Scientist: The target is a bacterial polymerase nucleotidyl transferase domain-containing protein: MNKAIIDEAAAVLKSVLTDEFGDGIELTMFGSAVRGTYDRESDIDILVLLPFEPTTNIEETIFGIAFDIELKYNIVFGLIVYSGRFWNSELAATMPLHRNIEREGARI

The starting nanobody, numbered sequentially rather than by an antibody scheme, is: QVQLVESGGGLVQPGGRLRLSCAASGFTKPLGYAQWYRQSPGTERELVAAISGRGYFIDYGDSVKGRFTISRDNAKTTVYLEMNSLKPEDTATYYCSAFEGTDIYWGRGTQVTVSS

Predicted complex (target, then binder):
Amino acid sequence: MNKAIIDEAAAVLKSVLTDEFGDGIELTMFGSAVRGTYDRESDIDILVLLPFEPTTNIEETIFGIAFDIELKYNIVFGLIVYSGRFWNSELAATMPLHRNIEREGARI
Amino acid sequence: QVQLVESGGGLVQPGGRLRLSCAASGFTKPLGYAQWYRQSPGTERELVAAISGRGYFIDYGDSVKGRFTISRDNAKTTVYLEMNSLKPEDTATYYCSAFEGTDIYWGRGTQVTVSS
């Protein structure tokens, strides 16, 4: 799996989710894909921030869209979905995941 | 100027039908996630239906499921709510909403009254 395929798949994901949910959505890649330590078995970790509160049905829709892209590019996404309001809260700022993404994340 | 304009409301008898339209203008990007809400005096605004930009996601409030249908025509930048088997309990002001960026915009509403 190479960086060009990862970048293309992430860009397609952003394009489709933007069409569905508007340009207020934010995607940030993190983990091994950003550090360049990925291999064929690695997930492509992406944080998805919505401008509204995600429901279970909305999350399932996002995972379904991602699955179609996974099949096309032969990759696996690791998606985490939050609202921007929650992600920018004081509570979220105490999470280890939040600190890791703020330190190493790459906006898509 | 971003605007959402609802139309199609009116007075109808129980069991009747109406079709609401929400026309969007002034948005700098294609209209994505859009919603219909309603509110009666003395109550909280409630979700009626929601649709995503390509329609992969559609949802309905429990009280209208099976009777109402949300749809969209992206070439006209318009979202619709087809309302069938109307009941007096459906009497409300109906609002459409949509996002540009992280900002939510609301229409001024259209009145639906279901009465004998």

Colleague: All structures here are predicted, and each outcome reflects a computed assessment of the interface, not a measurement.

Scientist: The first trial is F57W in the binder's CDR2, where phenylalanine rests against the target's helical residues N57, I58 and T61. What happens?

Colleague: It ranks far worse than the starting design, which remains our reference. The binder can no longer be placed with confidence, perhaps because the larger ring does not fit against that helix.

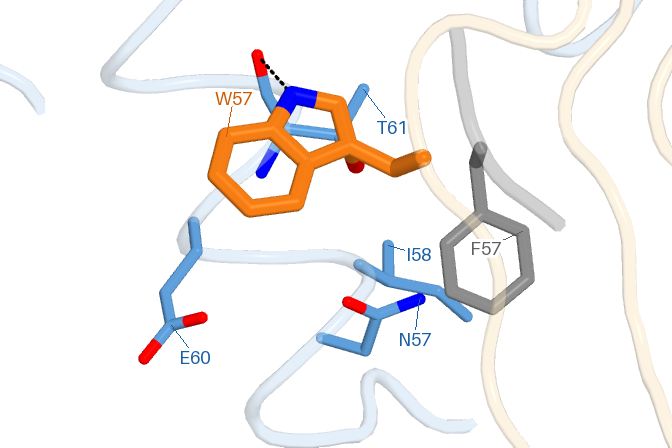
F57W beside target N57, I58, E60 and T61, with the old side chain gray, the new one orange and target residues blue. Dashes in these pictures mark polar contacts in a single prediction; the description keeps to bonds found in a majority of the models.

Scientist: What about G32I+S52Y? G32 in CDR1 only grazes target D19, E20 and G22, while S52 in CDR2 lies against E20 and hydrogen-bonds to it.

Colleague: The pair ranks far worse, with no reliable binding pose. Both replacements add bulk near target E20, so crowding is plausible, but their effects cannot be separated.

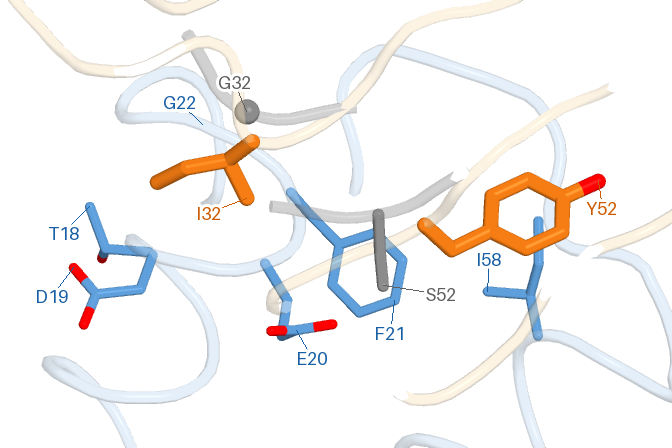
G32I+S52Y laid onto the reference pose, with target T18 through G22 and I58.

Scientist: In CDR3, T102 touches P51 in a target loop. How does T102L fare?

Colleague: Its rank is about the same, so the reference stays. Leucine keeps the contact with target P51 and also reaches G24, but that extra surface seems to add little.

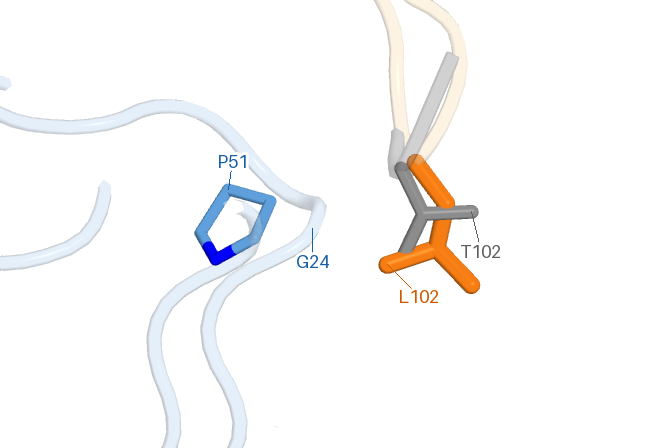
T102L with target G24 and P51.

Scientist: Its neighbour G101 hydrogen-bonds through its backbone to target D23. What does G101N do?

Colleague: That ranks far worse, and the predicted pose becomes uncertain. Glycine may allow a backbone shape or a close approach that asparagine cannot match.

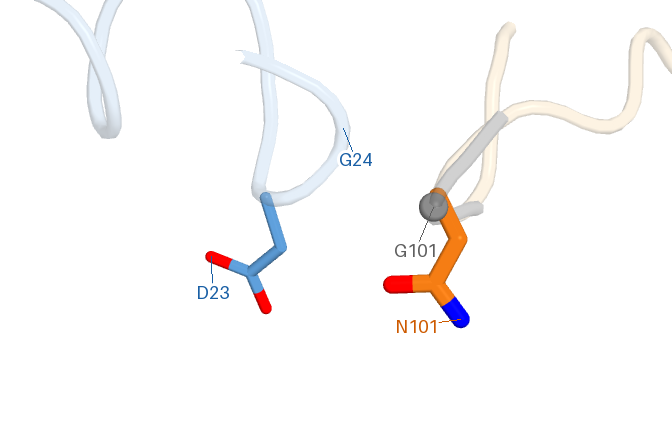
G101N with target D23 and G24.

Scientist: Next is F57L, replacing the ring that lies on target N57, I58 and T61.

Colleague: This ranks far better and becomes the reference. Leucine touches the same residues, so the contacts alone do not explain the gain. Taken with the tryptophan result, it suggests that a smaller hydrophobic side chain sits more comfortably on this helix.

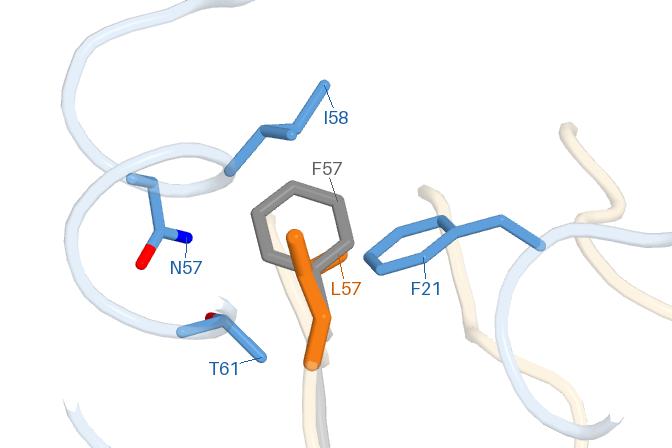
F57L with target F21, N57, I58 and T61.

Scientist: With leucine carried forward, what about S52R? The serine touches target E20 and forms a hydrogen bond with it.

Colleague: The design ranks far worse and has no dependable pose. Arginine might look like a natural partner for glutamate, but opposite charges help only if the side chain fits, and there is probably too little room.

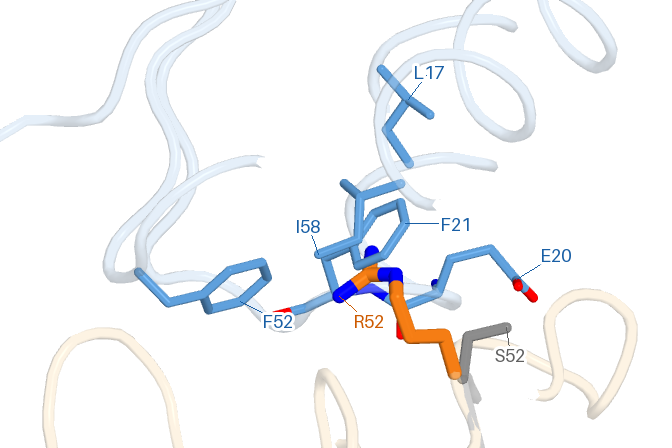
S52R laid onto the reference pose, with target L17, E20, F21, F52 and I58.

Scientist: And S52N, which swaps the same serine beside target E20 for another hydrogen-bond donor?

Colleague: It also ranks far worse, again without a trustworthy placement. Even a modest increase in size appears to be too much here, whatever bonds the side chain could offer.

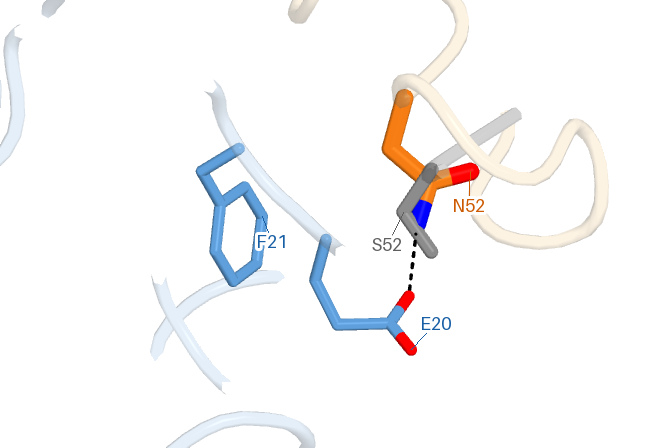
S52N with target E20 and F21.

Scientist: G55 in CDR2 has only a glancing contact with target E20. How does G55D compare?

Colleague: It ranks worse. Aspartate makes just as little contact, so no changed interaction accounts for the drop. A negative charge near target E20 may be unfavorable, or the loop may need glycine's flexibility.

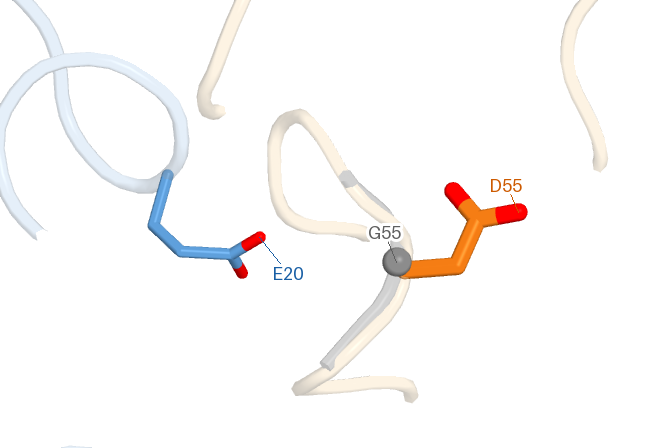
G55D with target E20.

Scientist: Now G53R+F99N. G53 in CDR2 shares a backbone-to-backbone hydrogen bond with target E20, and F99 in CDR3 leans on target P51 and F52.

Colleague: Together they rank far worse. R53 keeps the backbone bond, presses against target E20 and hydrogen-bonds to the backbone of D19. N99 still touches target P51 and F52 and bonds to the backbone of F21. Binder Y33 gains contact with target I58, and binder R54 a salt bridge to E20. However, Y33 loses its backbone bond to E20, and binder L57 leaves target N57. The loops may shift unfavorably despite the added contacts, though neither replacement can be blamed alone.

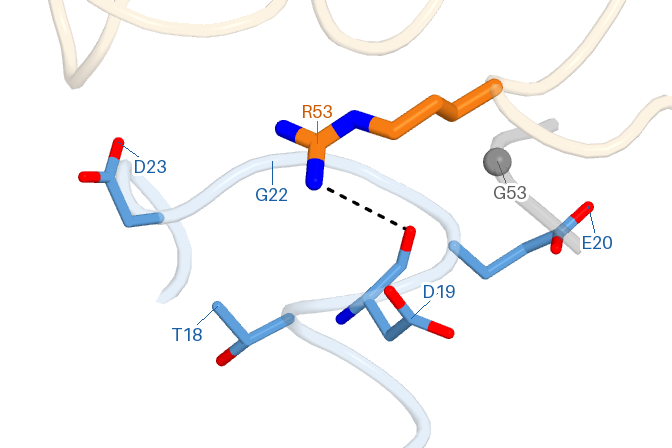
G53R with target T18, D19, E20, G22 and D23.

Scientist: Y56 in CDR2 sits against target E20 and I65, with its backbone hydrogen-bonded to E20. What comes of Y56F?

Colleague: The ranking hardly moves, and the reference keeps tyrosine. Phenylalanine preserves those contacts, suggesting that the hydroxyl contributes little.

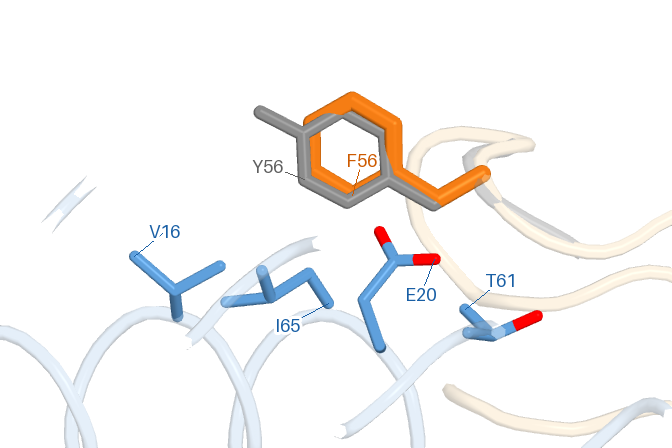
Y56F with target V16, E20, T61 and I65.

Scientist: Then D59W, at a CDR2 position that just brushes target N57?

Colleague: It ranks far worse, and no convincing complex emerges. Tryptophan may be too bulky, or the aspartate may have a polar role that its light contact does not reveal.

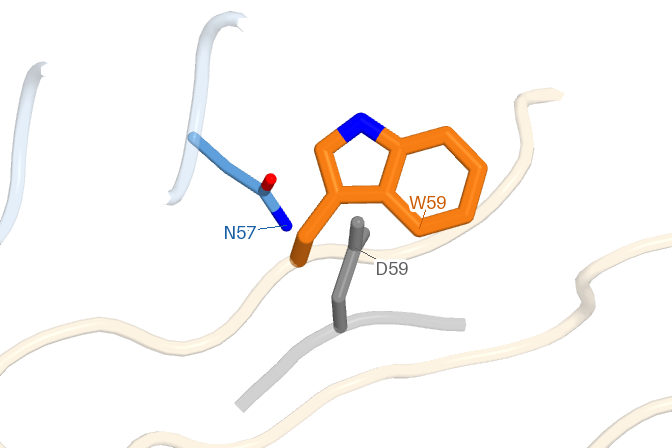
D59W with target N57.

Scientist: What about G53L alone, replacing the glycine whose backbone bonds to that of target E20?

Colleague: This one ranks worse. Leucine retains the bond and adds contact with target D19 and E20, but binder Y33 loses its own backbone bond to E20. The same loss accompanies G53R+F99N, so a large side chain at 53 may disturb how CDR1 meets the target.

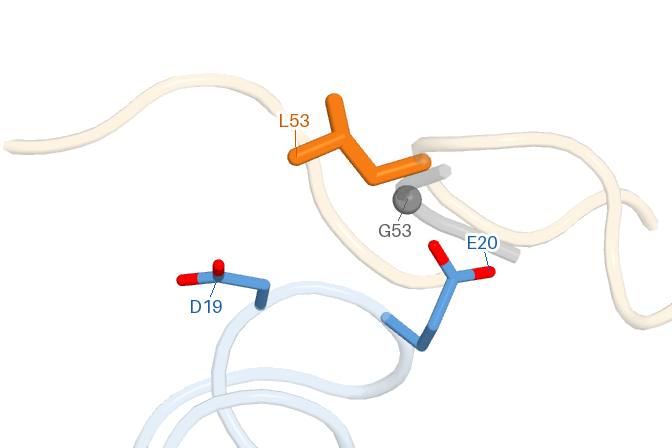
G53L with target D19 and E20.

Scientist: In CDR1, consider G32A+Y33T. G32 skims target D19, E20 and G22. Y33 has that backbone bond to E20 and rests on target F21 and F52.

Colleague: The combination ranks far worse, leaving the binder's position unresolved. Alanine could crowd the loop, or the short, branched threonine could cover the target's aromatic patch poorly. This trial cannot tell which.

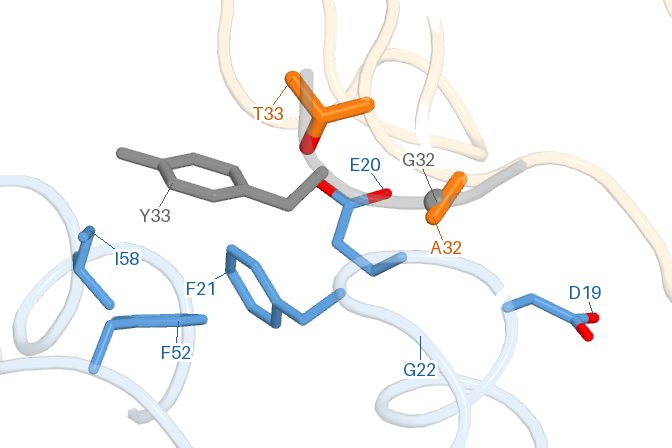
G32A+Y33T with target D19 through G22, F52 and I58.

Scientist: How about Y56I? The tyrosine contacts target E20 and I65 and bonds to E20 through its backbone.

Colleague: Isoleucine ranks better and joins L57 in the reference. It keeps those interactions and also touches target T61, while binder G53 gains another backbone hydrogen bond to E20. Since phenylalanine makes little difference, the benefit probably comes from a compact, branched shape against the helix rather than from removing the hydroxyl.

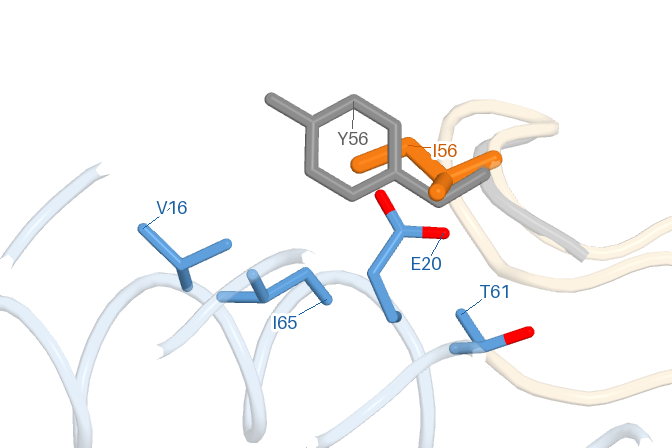
Y56I with target V16, E20, T61 and I65.

Scientist: Next comes Y33L+S52G. In this reference, Y33 touches target F21, F52 and I58 and bonds backbone to backbone with E20. S52 contacts and hydrogen-bonds to E20.

Colleague: The pair ranks better, and both are carried into the reference. L33 keeps the backbone bond and the contact with target F52, while G52 scarcely meets E20. The backbones of binder G55 and L57 now hydrogen-bond to E20, and binder R54 shifts its packing from E20 to target V16. Removing the serine side chain may let CDR2 close around the glutamate, which would fit the poor showing of larger residues at 52. Still, neither replacement is isolated, so the credit belongs to the pair.

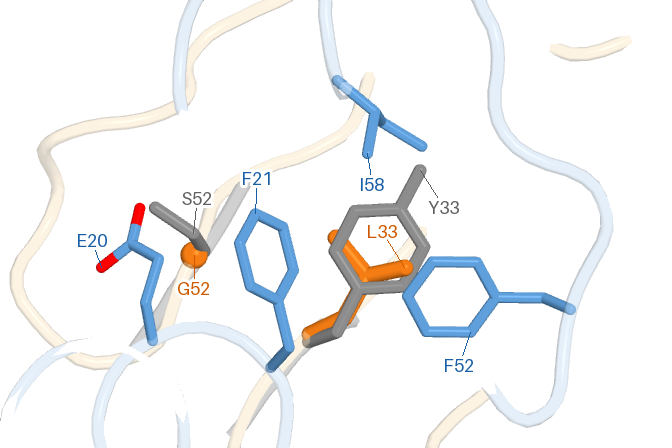
Y33L+S52G with target E20, F21, F52 and I58.

Scientist: R54 in CDR2 lies against target V16 and D19, forms a salt bridge with D19 and has a backbone bond to E20. What does R54N do?

Colleague: It ranks about level, so arginine stays. Asparagine retains only the backbone bond, and binder G55 loses its bond to target E20. The salt bridge apparently adds little, possibly because water competes for those charges.

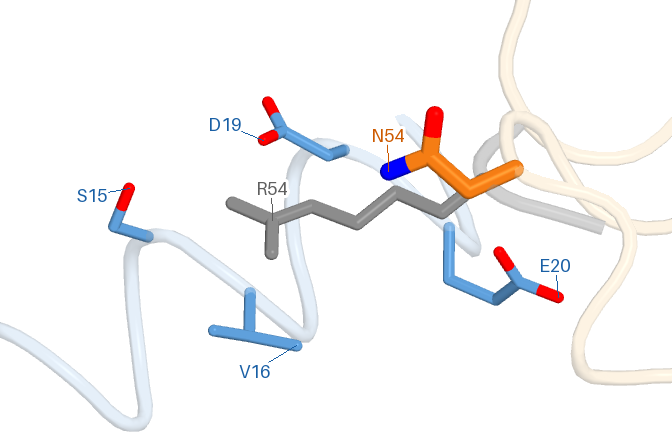
R54N with target S15, V16, D19 and E20.

Scientist: And L57R+T102R? L57 covers target N57, I58 and T61, with a backbone bond to E20, while T102 touches target P51.

Colleague: That design ranks far worse. R57 keeps the backbone bond but packs only against target I58, and binder I56 loses target T61. R102 touches target G24, E26 and P51 and forms a salt bridge with E26, but comes near the target's positively charged R107. Binder K29 also gains packing against target D23. Poorer coverage of the helix, charge repulsion or both could explain the drop.

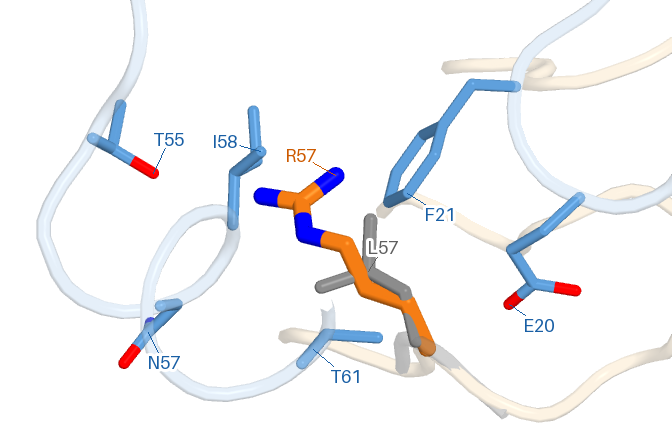
L57R with target E20, F21, T55, N57, I58 and T61.

Scientist: Which design is best overall?

Colleague: The one carrying Y33L+S52G+Y56I+F57L, which ranks far better than the start and has a confidently predicted interface. Its sequence is: QVQLVESGGGLVQPGGRLRLSCAASGFTKPLGLAQWYRQSPGTERELVAAIGGRGILIDYGDSVKGRFTISRDNAKTTVYLEMNSLKPEDTATYYCSAFEGTDIYWGRGTQVTVSS

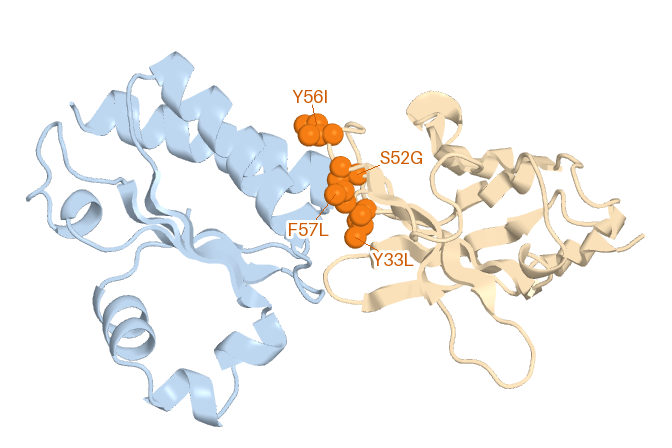
The whole final complex, with the target pale blue, the binder pale orange and side chains that differ from the start as orange spheres.

Scientist: So what does this target want from a binder?

Colleague: The predictions favor a binder that surrounds target E20 with backbone hydrogen bonds, from position 33 in CDR1 and positions 53 through 57 in CDR2. Small residues appear to make this possible: glycine at 53 and 55, and serine or glycine at 52, with glycine preferred in combination with leucine at 33.

Next to that, they favor medium-sized aliphatic side chains over aromatic rings: isoleucine at 56 against target T61 and I65, and especially leucine at 57 against target N57, I58 and T61. Binder L33 and F99 give target F52 hydrophobic cover, binder D59 hydrogen-bonds to target N57, and the backbone of binder G101 bonds to target D23. Binder positions 54 and 102 tolerate asparagine and leucine, respectively, without improving.

The predictions argue against anything larger than serine at binder position 52, tryptophan at 57 or 59, and giving up the glycines at 53, 55 or 101. Enlarging G32, making F99 polar and placing arginine at 57 or 102 are also suspect, though only from paired replacements. For predicted binding, a close backbone fit around target E20 seems to matter more than extra contacts or salt bridges.